Mutating an antibody Fv against archaeal ribosomal protein eS27

The target was eS27, a protein of the small ribosomal subunit, from a Nitrososphaeria archaeon. The site lay on its strands and neighbouring loops, where hydrophobic residues such as F16, I26, I29, F31, P41 and L65 sat alongside the charged K28, R63 and D66.

Target sequence: MAKKEKILLPKPKSAFYLVECPNCKIQKIVFSHSTINVKCPSCSSILCESTGGKAIIKGNIVRRLDQV

Starting Fv: VH: QVQLQESGPGLVKPSETLSLTCTVSGGSISSGISSWGWIRQPPGKGLEWIGSILNGEIPDYNPSLKSRVTISVDTSKNQFSLKMNSMTAADTAVYYCARGGSEYDYDSGYLLPNYFDYWGQGTLVTVSS VL: QSALTQPPSVSGAPGQRVAISCTGSSADIGPSGYVHWYQQLPRTAPKLLIYGNSKRPSGVPDRFSGSQSGTSASLVITGLQPEDEADYFCQSDDFYPLGTVFGTGTKVTVL

Co-folded model of the target and the binder:
């Protein structure tokens, strides 16, 4: 049944996001399924929180880029 | 492998606009996540970043040049271009186009743009009357 | 936008170790910053040598290594070879504004 479950249950799509720090406005490209918490390199504001699956983007999303 | 080639005039008059084109071969300018950049080097001097365009859509410019620089992409020709207004003798340099890599850094959690892993051969632009 | 500071030249005999410093402000090279390094032979385009502080592209010998600490980065060449005689430039992956800055360049001379 694994083959049919893969067809019927869509897999989560991954992406890269261009994310702006809400505090200092620098921009970094983060992964939608980051395995770590991602901090702004300038001011340490949280840009992205890891969950073990799809991350929670805390910075401002400027653009969704290519899929991984 | 990806190859880049600059083309455009080698001589520009003062106050005129420089227009250069970089033709990309061995890969698509629109595939993956990459930045496409212009860097110049005055004769006998160091490198100066002019600007880059991320993913063909999002430009970023050297603040000291931003007011007179435009970088654009033509995906149908697999090319990107530099326009620089109000040229002066101080703008005489070898102009390089380059591709910025897009490696993910697992330690930081973000991509490393603007490391230029492929360069064109460069084209000398002289600003003279 | 100011250039990163490098020594104008360094030299060493074949087989020796040389180090090239690259120094900027905390805005240019900070604890969260990345530094890249390029080798430029005479009348050629620069070639990527080190990226992301310490990563080597395929084909770059392991005698080239990079590191970053504080507002400073370093390129080290061990086992210096005659073909290493070139200009070397650091580059920051600038965070504010989005952009990049090159170093002033260092000429390496092999004695």
């Amino acid at each position: 049944m694994a083959k049919k479950e893969k067809i019927l249950l869509p897999k989560p799509k991954s992406a890269f996001y261009l994310v702006e720090c809400p505090n200092c406005k620098i921009q970094k490209i983060v992964f939608s399924h980051s395995t770590i918490n991602v901090k702004c390199p300038s001011c340490s504001s949280i840009l992205c929180e890891s969950t073990g699956g799809k991350a929670i983007i805390k910075g401002n999303i400027v653009r969704r880029l290519d899929q991984v | 492998q990806v190859q880049l080639q600059e083309s455009g005039p080698g001589l520009v008059k003062p106050s005129e606009t420089l227009s250069l084109t970089c033709t990309v071969s061995g890969g698509s300018i629109s595939s993956g996540i990459s930045s496409w950049g212009w860097i110049r080097q005055p004769p006998g001097k160091g490198l100066e970043w002019i600007g880059s365009i991320l993913n063909g859509e999002i430009p970023d410019y050297n603040p000291s040049l931003k007011s007179r620089v435009t970088i654009s992409v033509d995906t149908s020709k697999n090319q990107f271009s530099l326009k620089m207004n109000s040229m002066t003798a101080a703008d005489t340099a070898v102009y390089y186009c380059a591709r910025g890599g897009s490696e993910y850094d697992y330690d930081s959690g973000y991509l490393l743009p603007n490391y230029f892993d492929y360069w064109g051969q460069g084209t000398l632009v002289t600003v003279s009357s | 936008q100011s250039a990163l500071t490098q020594p104008p030249s360094v030299s060493g005999a074949p087989g020796q170790r040389v180090a090239i410093s690259c120094t900027g402000s905390s805005a240019d090279i900070g604890p969260s910053g990345y530094v890249h390094w390029y080798q430029q032979l005479p009348r050629t385009a620069p070639k990527l040598l080190i990226y992301g502080n310490s990563k080597r592209p395929s084909g770059v010998p392991d005698r080239f290594s990079g590191s970053q600490s504080g507002t400073s980065a370093s390129l080290v060449i061990t086992g210096l070879q005659p073909e290493d005689e070139a200009d070397y430039f650091c580059q920051s992956d600038d965070f504010y504004p989005l952009g990049t800055v090159f170093g002033t360049g260092t000429k390496v001379t092999v004695l």

All structures and binding effects described here came from computation, and none was measured. Numbering runs sequentially along each chain rather than by an antibody scheme. Binder residues carry VH or VL, and residues without a chain label belong to the target.

In the starting model, CDR-H3 lay across F16, F31 and the stretch around I29, and also reached V38 and P41. CDR-H1 and CDR-H2 met L65, and VH E57 formed a salt bridge with R63. The light chain touched I26 and P41. Each trial was compared with the baseline, meaning the best design up to that point.

In trial 1, the binder bearing VH G109->S and VH Y110->L was predicted to underperform the baseline by a wide margin. In CDR-H3, VH G109 had lightly brushed I29, V30, F31, I36 and V38, while VH Y110 had rested against K28, V38 and P41. The variant could not be placed on the target reliably. Serine may have crowded a close approach, and leucine lacks tyrosine's broad ring, but the two effects could not be separated. Both mutations were dropped.

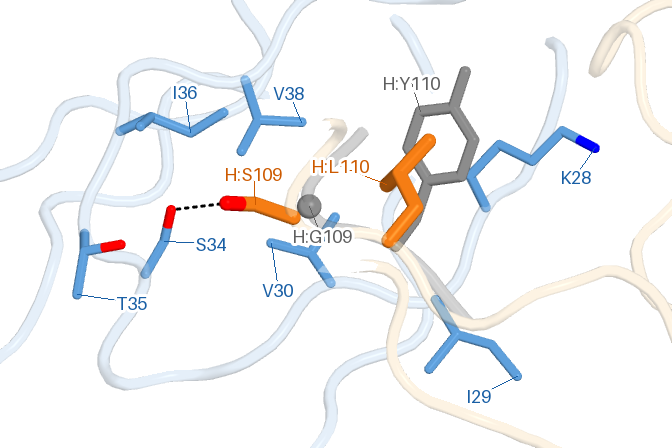
VH G109->S and VH Y110->L near target K28, I29, V30, I36 and V38, with old side chains gray, new ones orange and target residues blue. Here and below, any dashes link polar atoms that lie close in one sampled model; the text goes by what most predictions agree on, which may be fewer bonds.

Trial 2 applied VH G109->N alone, and predicted binding went down. Again no trustworthy pose emerged. Glycine has no side chain and can adopt backbone angles that are difficult for other residues, so the loop probably needed its smallness or its flexibility beside V30 and F31. The glycine stayed.

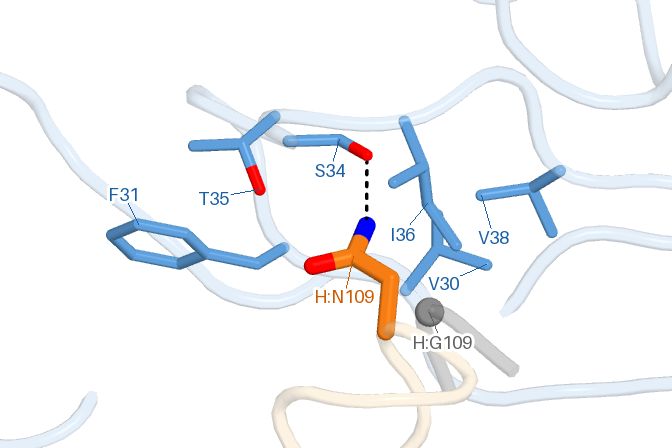
VH G109->N beside target V30, F31, S34, T35, I36 and V38.

Introducing VL F95->H in trial 3 raised predicted binding. The phenylalanine in CDR-L3 had leaned on both I26 and P41, whereas histidine kept only I26. A smaller, more polar ring may have suited a spot near the charged K28, although the contacts alone did not explain the gain. This variant became the baseline.

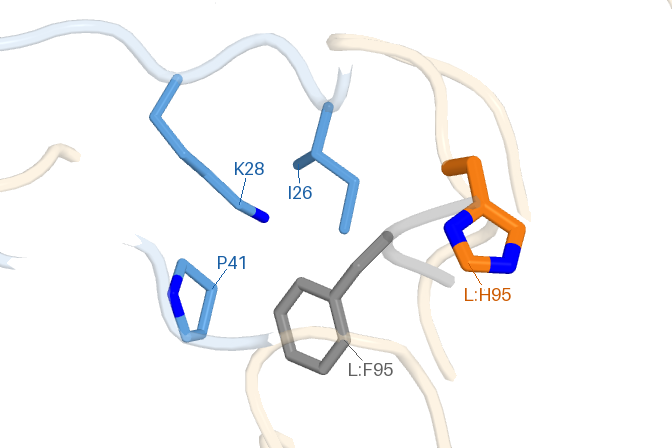
VL F95->H with target I26, K28 and P41.

In trial 4, the binder carrying VL S32->G was predicted to perform much like the baseline. In that baseline the CDR-L1 serine sat against P41, and glycine only grazed it. The serine side chain therefore seemed to contribute little, but removing it offered no clear advantage and the baseline was unchanged.

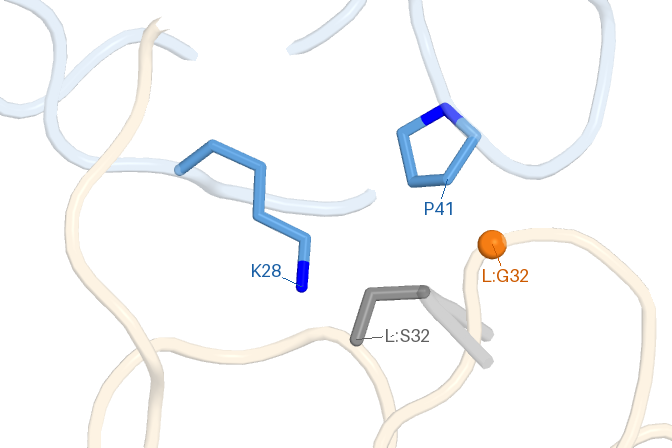
VL S32->G next to target K28 and P41.

When VL P31->Y was applied in trial 5, computed binding fell. The proline, also in CDR-L1, had touched I26, and tyrosine kept that contact while reaching S42 as well. Touching more of the target is not necessarily an advantage. Proline restricts the backbone, and losing that restraint may have cost more than the new contact returned. The proline was retained.

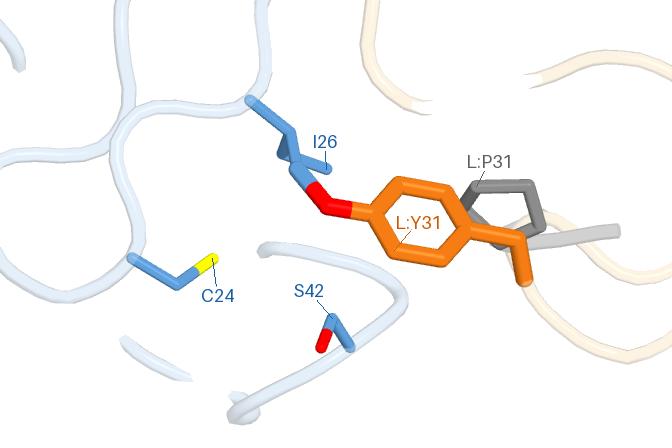
VL P31->Y near target C24, I26 and S42.

Trial 6 introduced VH I33->L, which lowered predicted binding. From CDR-H1, isoleucine had fitted against F16, L65 and D66, while leucine reached F16 and L65 but lost D66. The two side chains are isomers of similar hydrophobicity, so the difference probably lay in shape, with isoleucine's branch close to the backbone fitting this surface better. The mutation was set aside.

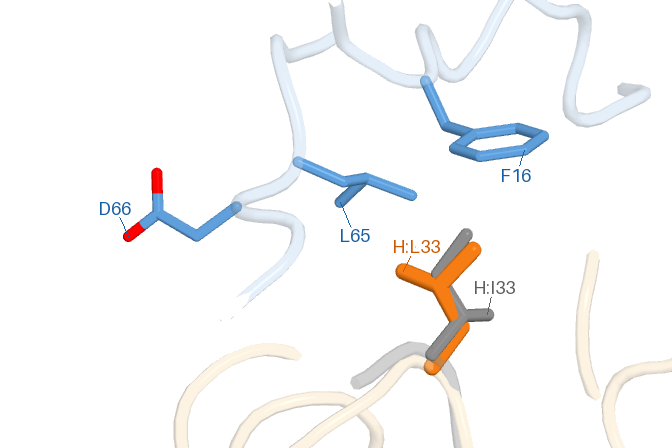
VH I33->L against target F16, L65 and D66.

The binder bearing VH S108->R, in trial 7, fell far short of the baseline in the prediction. This CDR-H3 serine had made only glancing contact with I36 and V38, and the arginine variant had no dependable pose. A long, charged side chain was plausibly hard to accommodate beside those hydrophobic residues. Light contact did not mean that the position was free to vary, and serine was kept.

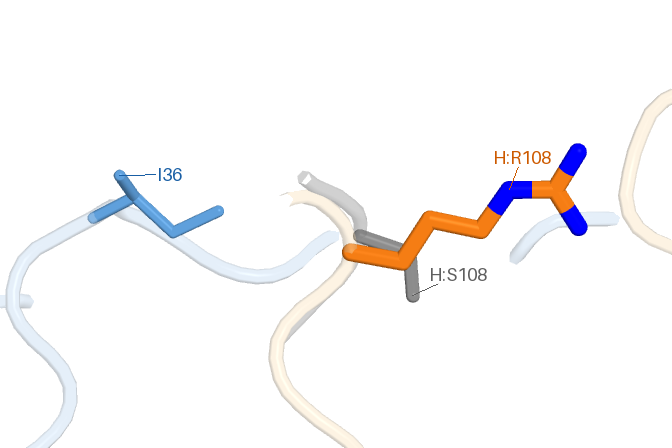
VH S108->R near target I36, with the variant laid onto the earlier design's pose.

With VH L54->F applied in trial 8, predicted binding dropped sharply. The CDR-H2 leucine had been nestled against I29, and the model could not settle on a placement for the variant. Phenylalanine is also hydrophobic but is larger and more rigid, which suggested a shortage of room. Leucine remained.

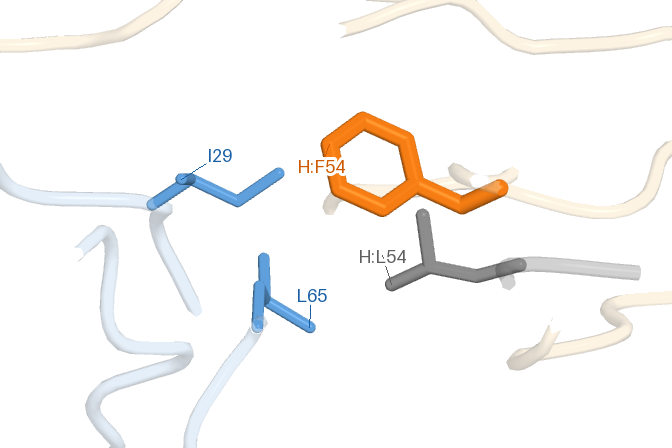
VH L54->F with target I29 and L65.

Introducing VH Y104->T and VH L111->T in trial 9 greatly lowered predicted binding. Within CDR-H3, VH Y104 had covered F16 and F31, while VH L111 had covered F16 and I29 and formed a backbone-to-backbone hydrogen bond with I29. No reliable complex was obtained for the variant. Two short, partly polar threonines probably left this hydrophobic patch poorly covered, though the share of each was unknown. Neither was adopted.

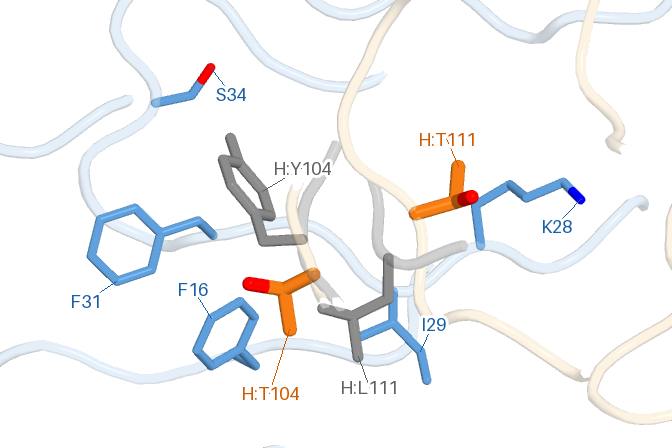
VH Y104->T and VH L111->T near target F16, I29 and F31, with the variant laid onto the earlier design's pose.

In trial 10, the binder with VH I33->R was predicted to do far worse than the baseline. The isoleucine's contacts with F16, L65 and D66 gave way to an uncertain pose. Arginine could in principle pair with D66, but it would also bring a charge up against F16 and L65. Together with the leucine result, this suggested a position sensitive to both shape and polarity, and isoleucine stayed.

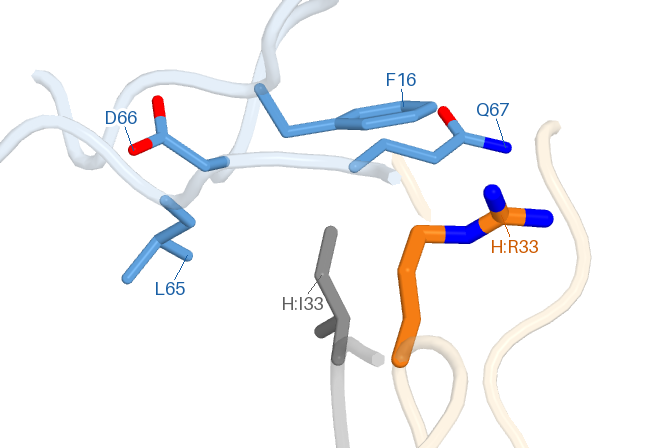
VH I33->R among target F16, L65, D66 and Q67.

When trial 11 applied VH P113->V, predicted binding went up. The CDR-H3 proline had no consistent contact with the target, whereas valine settled against I29, adding hydrophobic cover beside VH L111. The light chain's contacts shifted too. VL D94 gained P41, VL P97 formed a backbone-to-backbone hydrogen bond with Q27, and VL L98 took over the L18 contact from VL P97, while VL D93 lost a salt bridge with K28. The benefit could have come from the valine's packing, this rearrangement or both. The variant became the baseline.

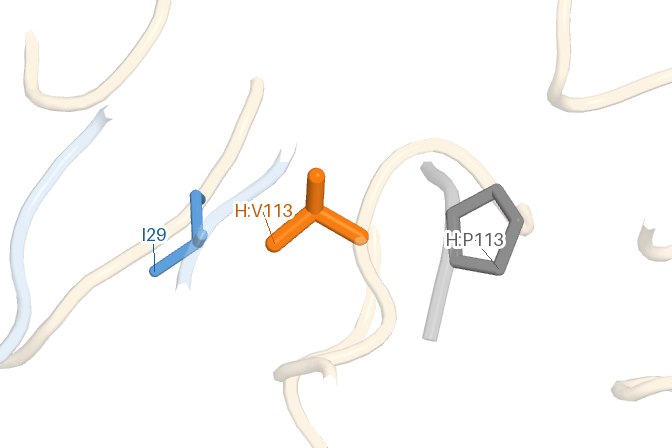
VH P113->V beside target I29.

Introducing VL S32->G and VL G99->A together in trial 12 raised computed binding. VL S32 had only skimmed P41, and the glycine now made a hydrogen bond to K28 through its backbone. VL position 99, in CDR-L3, had no lasting target contact as either glycine or alanine. Elsewhere, VL H95 gained contact with I26 and took over the backbone bond with Q27 from VL P97, and VH I33 gained D66. The contacts of VH L54 with I29 and VL D94 with P41 were lost.

VL S32->G had been neutral alone, but on an earlier baseline, so neither mutation could be given the credit. Glycine may have allowed a closer approach while alanine steadied CDR-L3. Both were carried forward in the new baseline.

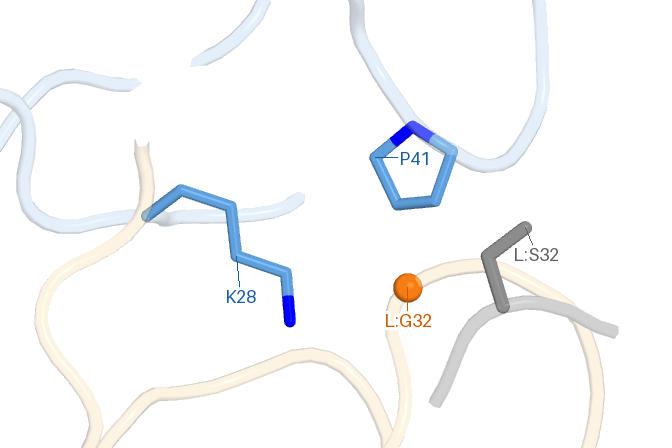
VL S32->G with target K28 and P41, with the old binder laid onto the new pose.

The binder bearing VH S31->I, in trial 13, was predicted to perform about as well as the baseline. Neither serine nor isoleucine at this CDR-H1 position engaged the target consistently. The added hydrophobic group apparently had nothing to bury itself against, and it was not kept.

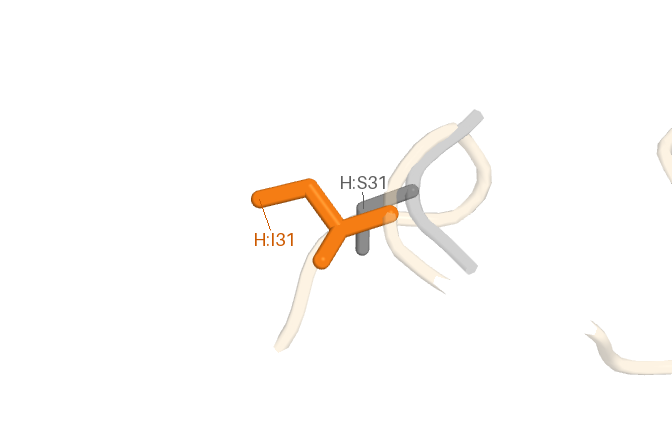
VH S31->I, with no target residue close enough to be drawn.

Once VL P97->M was applied in trial 14, predicted binding declined. In the baseline this CDR-L3 proline lay against L18, Q27 and I29, but methionine held only L18. The compact ring probably both fitted that spot and shaped the loop in a way that a flexible chain could not. The baseline kept its proline.

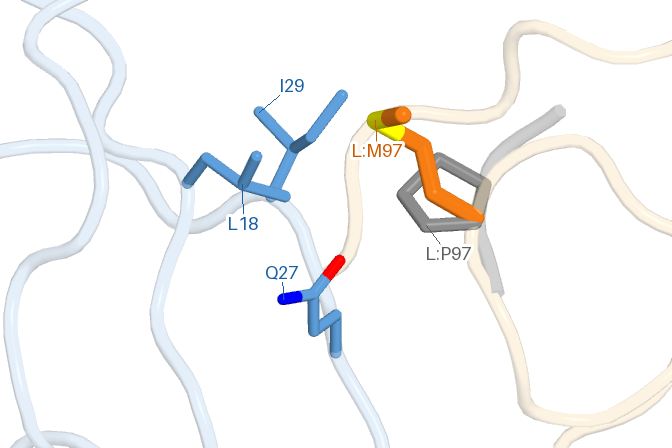
VL P97->M near target L18, Q27 and I29.

Trial 15 introduced VH Y106->F and VH Y110->S, and predicted binding was much lower. VH position 106 just grazed I36 with either ring. VH Y110 had lain against K28 and V38 and hydrogen-bonded to the K39 backbone, whereas serine made only faint contact with K28 and I29. VL P97 also lost L18 and I29, the backbone bond with Q27 moved from VL H95 to VL Y96, and VH N55 gained a hydrogen bond to the L65 backbone. Losing the long reach of VH Y110 was the likelier cause, though the pairing left that unproven. Both mutations were discarded.

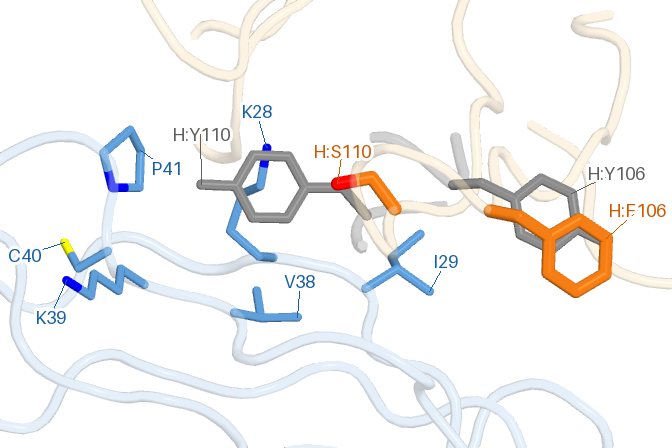
VH Y106->F and VH Y110->S, with target K28, I29, V38, K39, C40 and P41.

In trial 16, the binder carrying VL Y96->F roughly matched the baseline in the prediction. Both rings in CDR-L3 rested on Q27, although VH I33 lost its D66 contact in the variant. The tyrosine hydroxyl seemed dispensable, but with no clear gain the baseline stood.

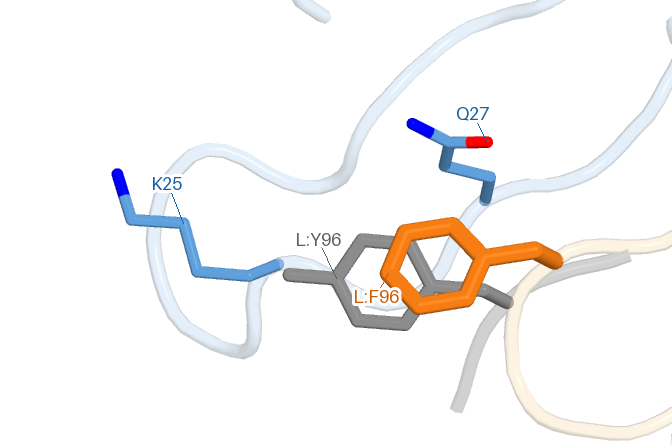
VL Y96->F beside target K25 and Q27.

When VH L111->F and VL P97->L were applied in trial 17, predicted binding fell steeply. Phenylalanine preserved the leucine's contacts with F16 and I29, including the backbone hydrogen bond. At VL position 97, leucine kept Q27 but lost L18 and I29. In addition, VH Y110 lost V38 and its bond to the K39 backbone, and VH V113 lost I29. The bulkier ring may have displaced its neighbours, and replacing the proline had already proved costly with methionine, so either mutation could have contributed. Neither was kept.

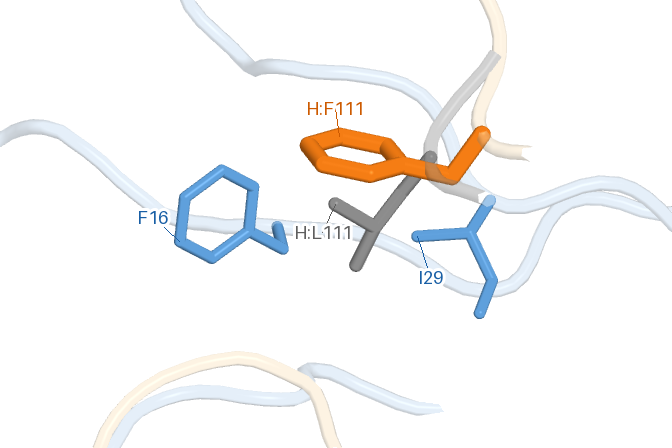
VH L111->F against target F16 and I29.

The best design overall was the one from trial 12, carrying VH P113->V, VL S32->G, VL F95->H and VL G99->A. It was predicted to bind far better than the starting Fv, and its interface was modelled with confidence.

Final Fv: VH: QVQLQESGPGLVKPSETLSLTCTVSGGSISSGISSWGWIRQPPGKGLEWIGSILNGEIPDYNPSLKSRVTISVDTSKNQFSLKMNSMTAADTAVYYCARGGSEYDYDSGYLLVNYFDYWGQGTLVTVSS VL: QSALTQPPSVSGAPGQRVAISCTGSSADIGPGGYVHWYQQLPRTAPKLLIYGNSKRPSGVPDRFSGSQSGTSASLVITGLQPEDEADYFCQSDDHYPLATVFGTGTKVTVL

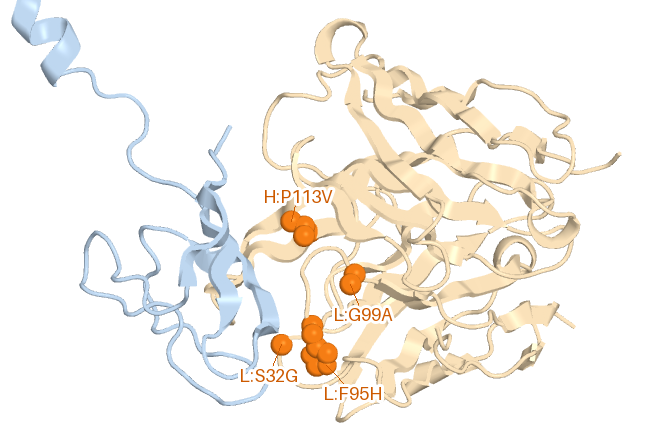
The whole final complex, with the target pale blue, the binder pale orange and the side chains that differ from the start shown as orange spheres.

Taken together, the predictions favored well-fitted hydrophobic cover over the target's F16, I29, F31 and L65. That meant an aromatic ring at VH 104 and aliphatic side chains in VH I33, L54, L111 and V113. They also favored hydrogen bonds involving the backbone, from VH L111 to I29, VL H95 to Q27, VL G32 to K28 and VH Y110 to K39. VH Y110 supplied a long aromatic side chain across K28 and V38, and VH E57 kept its salt bridge with R63, though that pairing was never tested. On the light chain, the preferred combination had histidine at VL 95, either aromatic ring tried at VL 96, prolines at VL 31 and 97, and glycine at VL 32 paired with alanine at VL 99.

The predictions argued against adding a side chain at VH G109, placing arginine at VH 33 or 108, enlarging VH L54 or even swapping VH I33 for its isomer. Paired mutations that shrank the large CDR-H3 contact residues also fared badly, and extra hydrophobicity out of the target's reach brought no predicted benefit.